Designing a nanobody against SepF

The target is the cell division protein SepF from Actinomycetes, possibly a single domain of it.

Target sequence: MVKTLHPQNYADVYHVGDYFRQGNSVLMDLSALPNAEARQLVDFAAGMVVARDGSMERVASKVFLLTHPKEDA

Starting nanobody, numbered sequentially like the target: QVQLVESGGGSVQAGGSLRLSCAASGRTSSILFMAWFRQAPGKERENVAVIVLDGGATYYAESVKGRFTISRDNAKNTVYLQMNSLKPEDTAVYYCAASERSDDYVYSKNSFSYWGQGTQVTVSS

Modelled complex:
Amino acid sequence: MVKTLHPQNYADVYHVGDYFRQGNSVLMDLSALPNAEARQLVDFAAGMVVARDGSMERVASKVFLLTHPKEDA
Amino acid sequence: QVQLVESGGGSVQAGGSLRLSCAASGRTSSILFMAWFRQAPGKERENVAVIVLDGGATYYAESVKGRFTISRDNAKNTVYLQMNSLKPEDTAVYYCAASERSDDYVYSKNSFSYWGQGTQVTVSS
């Protein structure tokens, strides 16, 4: 399923990681964060998705979608 | 252009340790993360570990968690893979790879644009 999260600080990144590791897609809305903290969370999420063969894309100014690999034939 | 050079591969008995190094040179200021991949004969290349250079977040494949440690030396744009408690199934060619920060924030395993030549690791029983 898709879980929408609104991290309020960098420590909330662990919730993003937990939901993603459970197999969820995560919609990560960073609008509440200062730009420097938002960049740190983006970097964290990018490393996480590539390590788990997933993908990240920006869907709005400070909103990012994290997805797992699709089942391929 | 970014060049990656691996070193530290070799042969070791099961239970032993090796440390791999990957030095990055060239236009390294745009690199977001570096990673180690490995490919055993007849198998697909697989991610072993990833490190995000800014902030230092690390991620590991389940098969190596607790045994391998990825780390970096920011002053030299060098990453290391400390491999402990090696097993014969760790035998593979190990590749260093790097990904640049994307202007459009699209990231996947296909984001790794720079690859080293590979270094052989052989673990005998």

All structures and outcomes described here are computed predictions, and none has been measured in an experiment.

1. The starting design is the first template, and it receives V52I and Y107F. Binder Val52 lies against target Asp43, while binder Tyr107 rests on target Ala46 and Met56 and forms a backbone hydrogen bond with Met56. After these edits, the binder is predicted to bind far more loosely. The model cannot place it reliably, so either the added methyl group or the missing hydroxyl could be responsible. The template is unchanged.

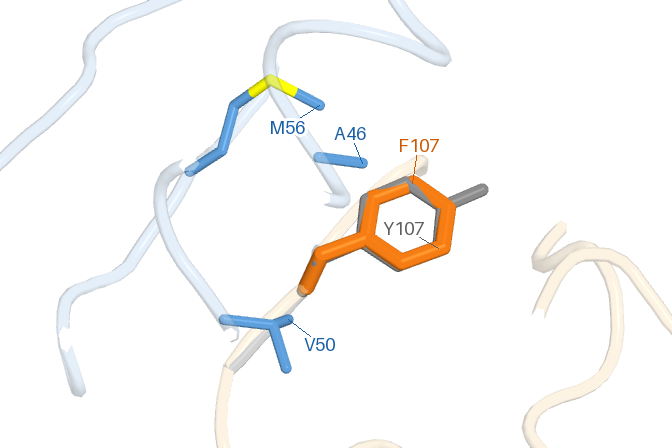
Y107F beside target Ala46, Val50 and Met56, with the old side chain in gray, the new one in orange and target residues in blue. Each close-up shows one of several predicted models, with close polar atoms joined by dashes; a bond that most other predictions lack is treated as absent in the text.

2. F112I replaces a CDR3 phenylalanine that leans on target Val50. The result is expected to be a better binder than the template. Ile112 only grazes that valine, binder Val50 gains contact with target Gly47, and binder Phe33 loses target Ala46. The smaller side chain may let its neighbors settle differently against the helix, though the contacts do not clearly explain the gain. This variant becomes the template.

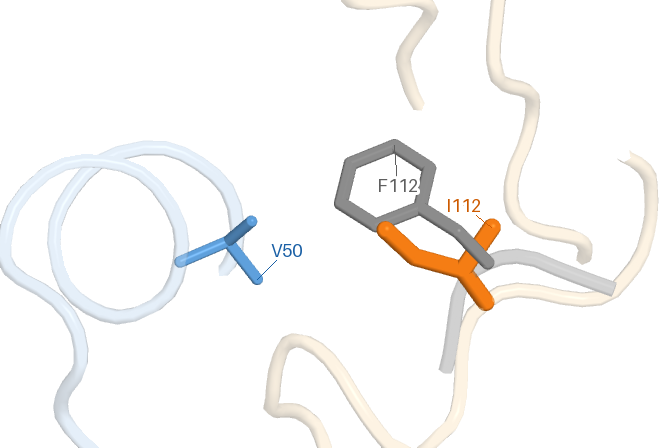
F112I beside target Val50.

3. Y59P and R101L are made together. Binder Tyr59 covers target Phe44, Gly47, Met48 and Ala51 and hydrogen-bonds to the Phe44 backbone. Binder Arg101 forms a salt bridge with target Asp43, close to the like charge of target Arg39. Basically, the pair pushes predicted binding sharply downward, and no dependable pose emerges. Proline removes a broad ring and constrains the backbone, while leucine removes the charge, but their effects cannot be separated here. Neither is kept.

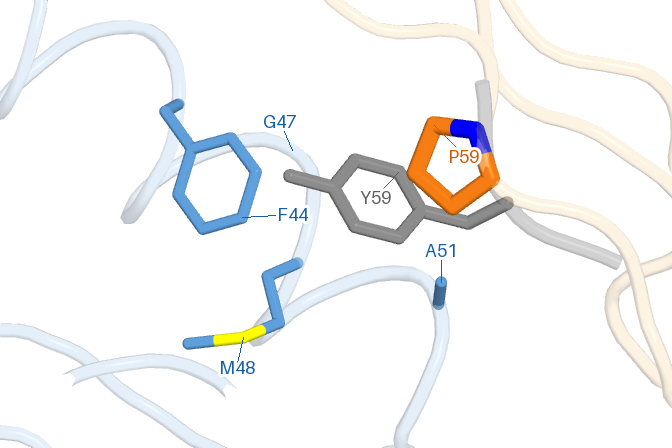
Y59P beside target Phe44, Gly47, Met48 and Ala51.

4. This variant combines F33L and K109R. Binder Phe33 touches target Val50, and binder Lys109 forms a salt bridge with target Asp53. After these edits, the binder is predicted to bind tighter. Leu33 keeps its contact, and Arg109 retains the bridge while also meeting target Val50 and hydrogen-bonding to the target backbone at Val50 and Ala51. Binder Ala57 reaches target Phe44, and binder Lys65 is no longer near target Arg52. Arginine's several hydrogen-bond donors plausibly suit the carbonyls at the helix end, but Leu33 may contribute too. Both edits enter the template.

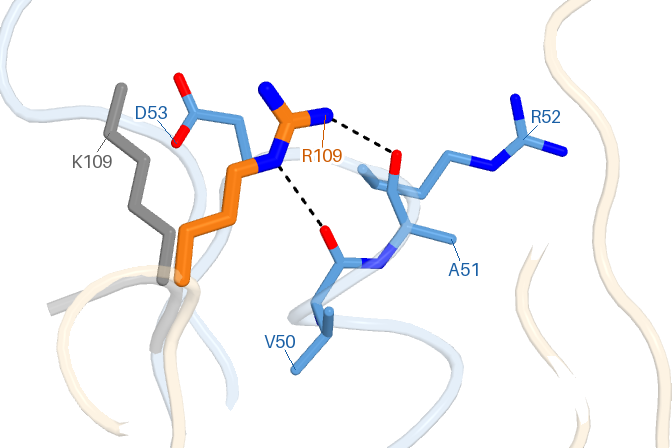
K109R beside target Val50, Ala51, Arg52 and Asp53.

5. R109Y exchanges the binder arginine that engages target Val50, Ala51 and Asp53. The variant is predicted to be on par with the template. Tyr109 merely brushes target Asp53 and Gly54, and binder Ala57 leaves target Phe44, while the backbone of binder Tyr60 gains a hydrogen bond to target Arg52. That bond may offset the losses, or the arginine's polar contacts may be worth less than they appear. The template keeps Arg109.

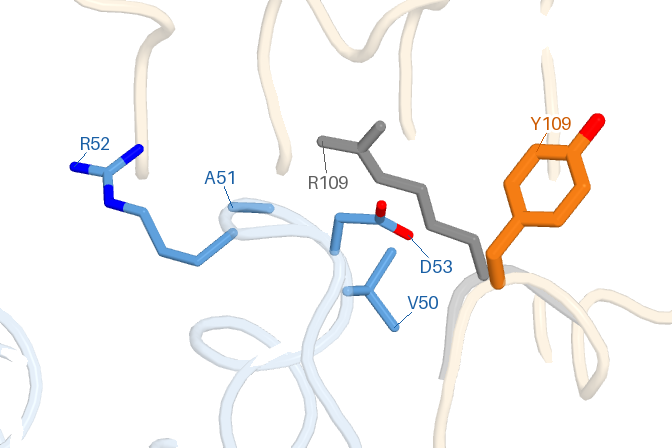
R109Y beside target Val50, Ala51, Arg52 and Asp53.

6. Y59S changes the CDR2 tyrosine that spans target Phe44, Gly47, Met48 and Ala51. Basically, the edit pushes predicted binding downward. Ser59 makes only faint contact with the last three and loses the hydrogen bond to Phe44. Binder Glu62 gains a salt bridge with target Arg52, although binder Lys65 also approaches that positive charge. Serine is probably too small to cover this nonpolar stretch, where glycine and alanine leave room for a ring. Tyr59 stays.

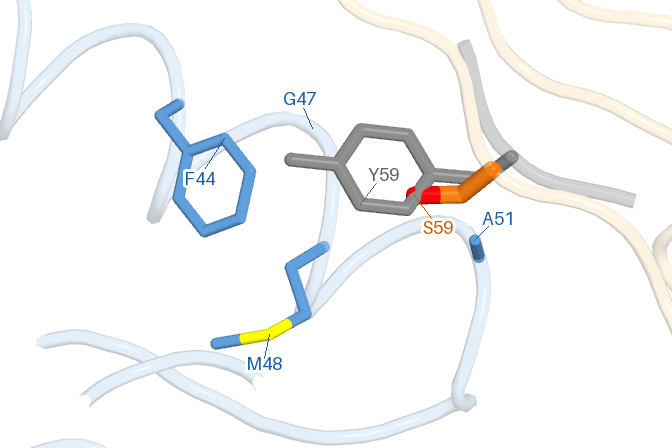
Y59S beside target Phe44, Gly47, Met48 and Ala51.

7. R101L is now paired with Y105K. Binder Arg101 bridges to target Asp43, and binder Tyr105 nestles against target Val42, Arg58 and Phe64. After these edits, the binder is expected to bind much more loosely, with no pose the model can settle on. Leucine cannot form the salt bridge, and lysine would bring a positive charge beside Arg58 and two nonpolar residues. Either could account for the drop, and the template stands.

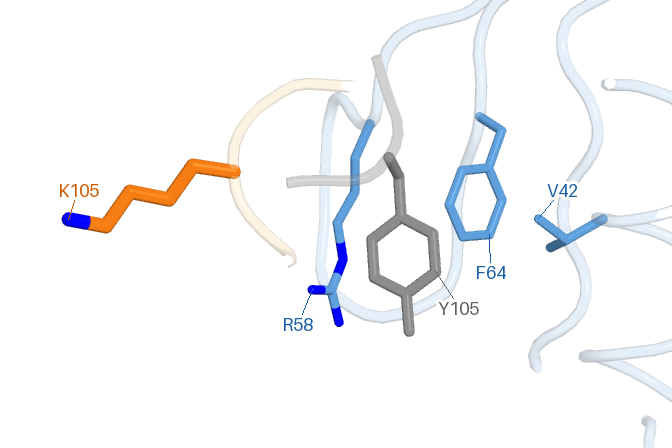
Y105K beside target Val42, Arg58 and Phe64, with the variant laid onto the earlier design's pose.

8. D104G and V106T alter two CDR3 residues that skim target Arg58 and Met56, respectively. This binder is computed to be about level with the template. Gly104 and Thr106 make the same marginal contacts, which suggests that neither the aspartate's charge nor the valine's nonpolar surface contributes much. The edits are not carried forward.

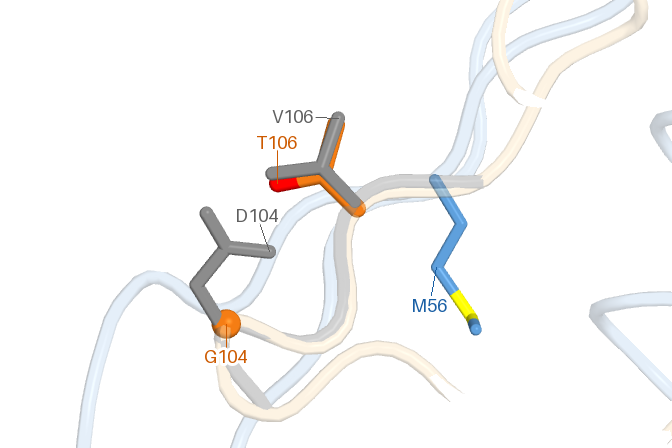
V106T and D104G, shown with target Met56.

9. Y105H comes with R109T. Binder Tyr105 contacts target Val42, Arg58 and Phe64, and binder Arg109 engages target Val50, Ala51 and Asp53. Basically, the two edits push predicted binding downward. His105 keeps Arg58 and Phe64 but loses Val42, while Thr109 gives up the salt bridge and hydrogen bonds. Since variant 5 tolerates the loss of the arginine, the smaller ring at 105 is a reasonable suspect, but threonine is not tyrosine and may share the responsibility. Both edits are dropped.

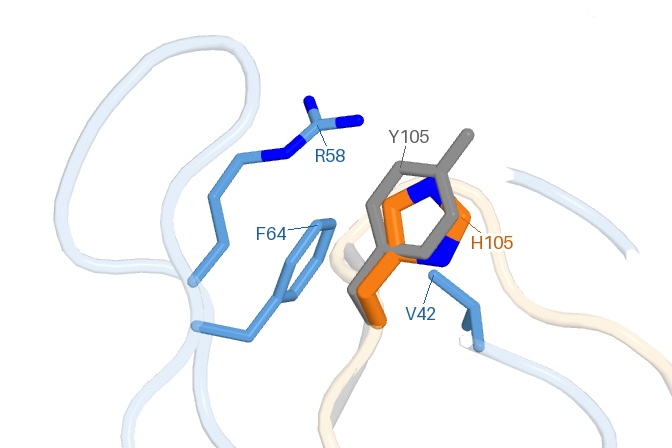
Y105H beside target Val42, Arg58 and Phe64.

10. Y59W replaces the binder tyrosine that lies across target Phe44, Gly47, Met48 and Ala51 and hydrogen-bonds to the Phe44 backbone. After this edit, the binder is predicted to bind tighter. Trp59 lacks that bond but covers the same residues and extends to target Arg52, to which the backbone of binder Tyr60 now hydrogen-bonds. Binder Leu32 also gains target Ala46, and binder Val50 meets target Val50. Together with the serine result, this suggests that broad aromatic coverage matters more here than a hydroxyl. Trp59 joins the template.

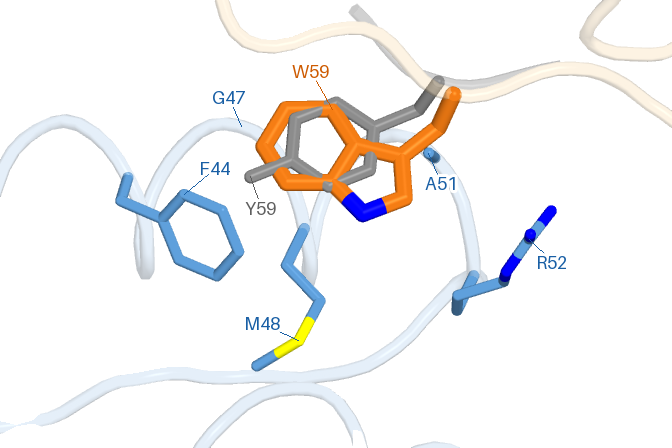
Y59W beside target Phe44, Gly47, Met48, Ala51 and Arg52.

11. L33R changes the CDR1 leucine that sits against target Val50. The predicted outcome is a far poorer binder than the template, and its position on the target is uncertain. Arginine would probably force a long, charged side chain into a nonpolar contact with no acidic partner. Leu33 is retained.

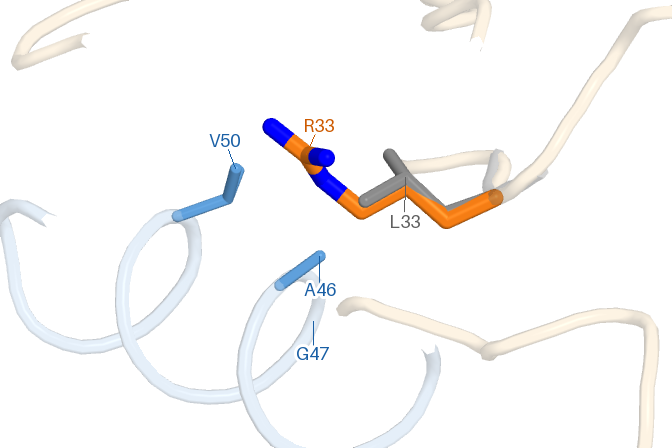
L33R beside target Ala46, Gly47 and Val50, with the variant laid onto the earlier design's pose.

12. A57M lengthens a CDR2 residue in contact with target Phe44. Basically, the edit leaves predicted binding about where it is. Met57 meets the same phenylalanine and gains no other steady partner, so the position appears to have spare room without rewarding a side chain that fills it. The template keeps Ala57.

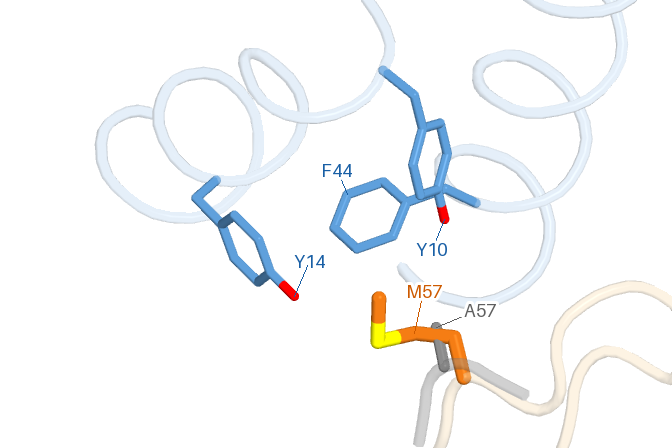
A57M with target Tyr10, Tyr14 and Phe44.

13. S108W replaces a CDR3 serine that lightly touches target Val49, Val50, Gly54 and Ser55. After this edit, the binder is expected to bind far more loosely. Trp108 lies against target Ala46, Val49, Val50 and Met56 and takes over the backbone hydrogen bond to Met56. Binder Tyr107 loses that bond and its contact with Ala46, which binder Leu32 also loses. The bulky ring seems to shift the loop out of register, making its own contacts at its neighbors' expense. Ser108 stays.

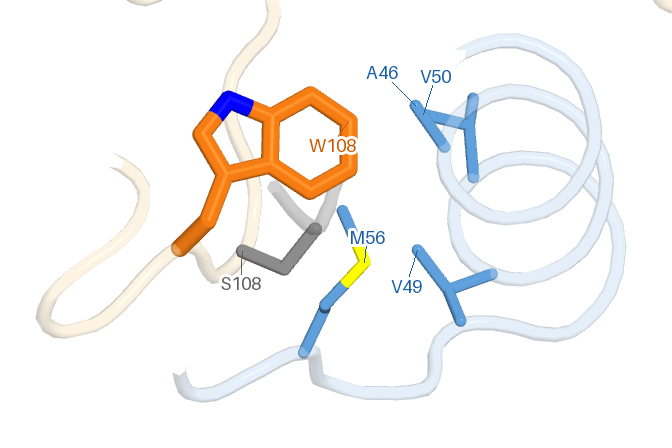
S108W beside target Ala46, Val49, Val50 and Met56, with the old binder laid onto the new pose.

14. L32R alters the CDR1 leucine that touches target Asp43 and Ala46. The variant is modelled as a poorer binder than the template. Arg32 stays against Asp43 without forming a salt bridge and loses Ala46, while binder Leu33 and Val50 both part from target Val50. Binder Tyr105 gains a backbone hydrogen bond with target Arg58, and binder Arg101 is no longer near target Arg39, but the lost nonpolar contacts apparently count for more. Leu32 is kept.

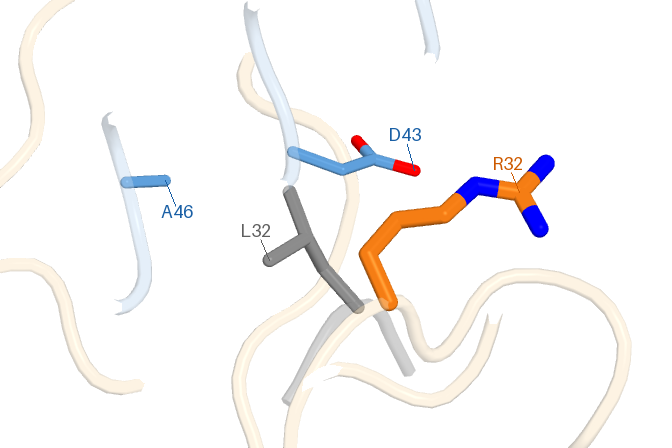
L32R beside target Asp43 and Ala46.

15. V106F enlarges a binder residue that only grazes target Met56. Basically, the edit moves predicted binding neither way. Phe106 brushes target Ser55, Met56 and Glu57 without settling against them. As with threonine in variant 8, the side chain probably lies too far toward the rim to matter. The template is unchanged.

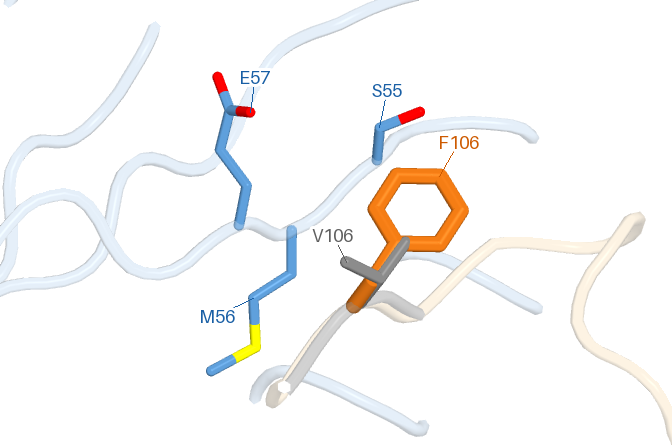
V106F beside target Ser55, Met56 and Glu57.

16. Y107L is combined with R109Y. Binder Tyr107 rests on target Ala46 and Met56 and pairs with the Met56 backbone, while binder Arg109 engages target Val50, Ala51 and Asp53. After these edits, the binder is predicted to bind more loosely. Leu107 has no lasting contact, and Tyr109 only skims target Val50 and Met56. Binder Leu32, Tyr60 and Tyr105 lose target Ala46, Arg52 and Val42, respectively. R109Y alone makes little difference in an earlier template, so Y107L is the likelier cause, perhaps because the tyrosine seats the loop. Neither edit is adopted.

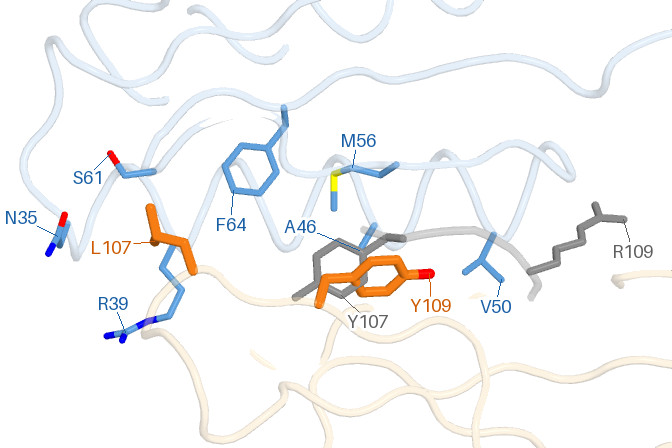
Y107L and R109Y with target residues including Ala46, Val50 and Met56, the old binder being laid onto the new pose.

17. V50R replaces the CDR2 valine that fits against target Gly47, Val50 and Ala51. This is expected to be a much poorer binder than the template, and the model finds no trustworthy placement for it. The close, nonpolar contact probably offers neither space for arginine nor a partner for its charge. The valine remains.

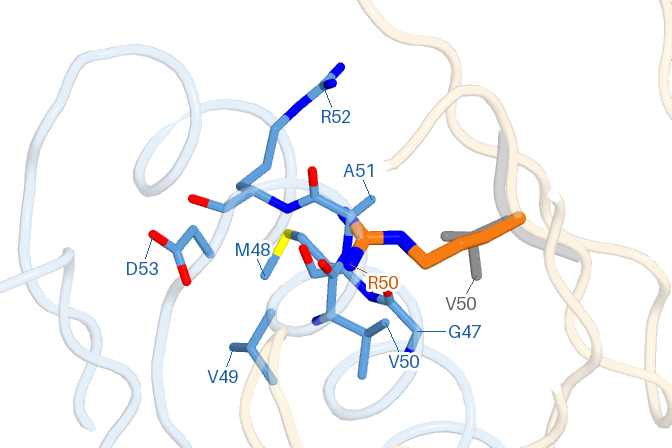
V50R beside target Gly47 through Asp53, with the variant laid onto the earlier design's pose.

18. W59Y is paired with R101E. Binder Trp59 covers target Phe44, Gly47, Met48, Ala51 and Arg52, and binder Arg101 bridges to target Asp43 near Arg39. Basically, these edits push predicted binding downward. Tyr59 regains its hydrogen bond to Phe44 but loses Arg52, and the neighboring contacts that arrived with tryptophan disappear. Glu101 forms a salt bridge with Arg39 in place of the one with Asp43. Reversing Y59W could explain the decline by itself, so the effect of the charge swap is unresolved. The template stands.

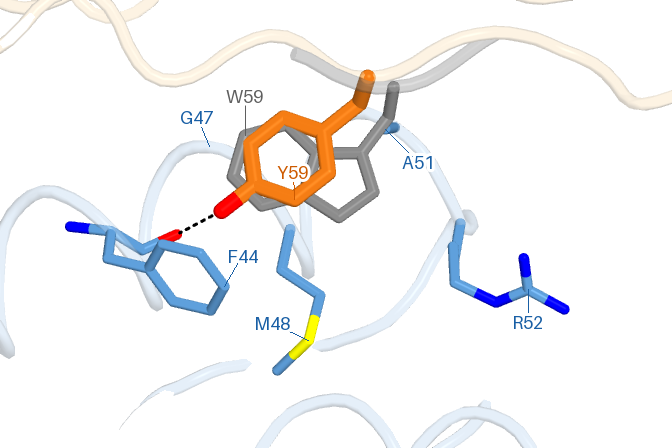
W59Y beside target Phe44, Gly47, Met48, Ala51 and Arg52.

The best design overall is variant 10, which carries F33L, Y59W, K109R and F112I. It is predicted to bind far better than the starting design, with moderate confidence in the modelled interface.

Final sequence: QVQLVESGGGSVQAGGSLRLSCAASGRTSSILLMAWFRQAPGKERENVAVIVLDGGATWYAESVKGRFTISRDNAKNTVYLQMNSLKPEDTAVYYCAASERSDDYVYSRNSISYWGQGTQVTVSS

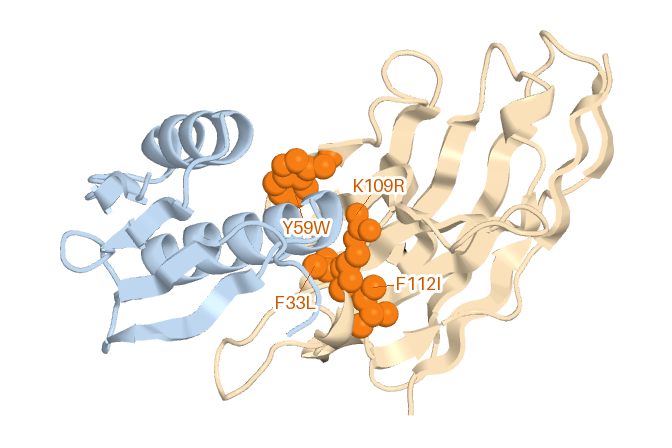
The final complex, with the target in pale blue, the binder in pale orange and side chains that differ from the start as orange spheres.

The predictions favor a binder that covers the largely nonpolar face of the target helix from Asp43 to Ala51. A broad aromatic at binder position 59 suits the stretch around target Gly47, with tryptophan ahead of tyrosine and tyrosine ahead of serine. Aliphatic residues at binder positions 32, 33 and 50 suit target Ala46, Gly47 and Val50, and isoleucine is preferred to phenylalanine at binder position 112.

In CDR3, the predictions favor Tyr105 against target Val42, Arg58 and Phe64, and Tyr107 against target Ala46 and Met56 with its backbone pairing intact, although both tyrosines are edited only alongside other residues. Binder Arg101 and Arg109 complement target Asp43 and Asp53, but the first is never tested alone and the second can give way to tyrosine. Binder positions 57, 104 and 106 tolerate the changes tried. The models argue against arginine at binder positions 32, 33 and 50, a small residue at 59, and a bulky ring at 108 that displaces Tyr107.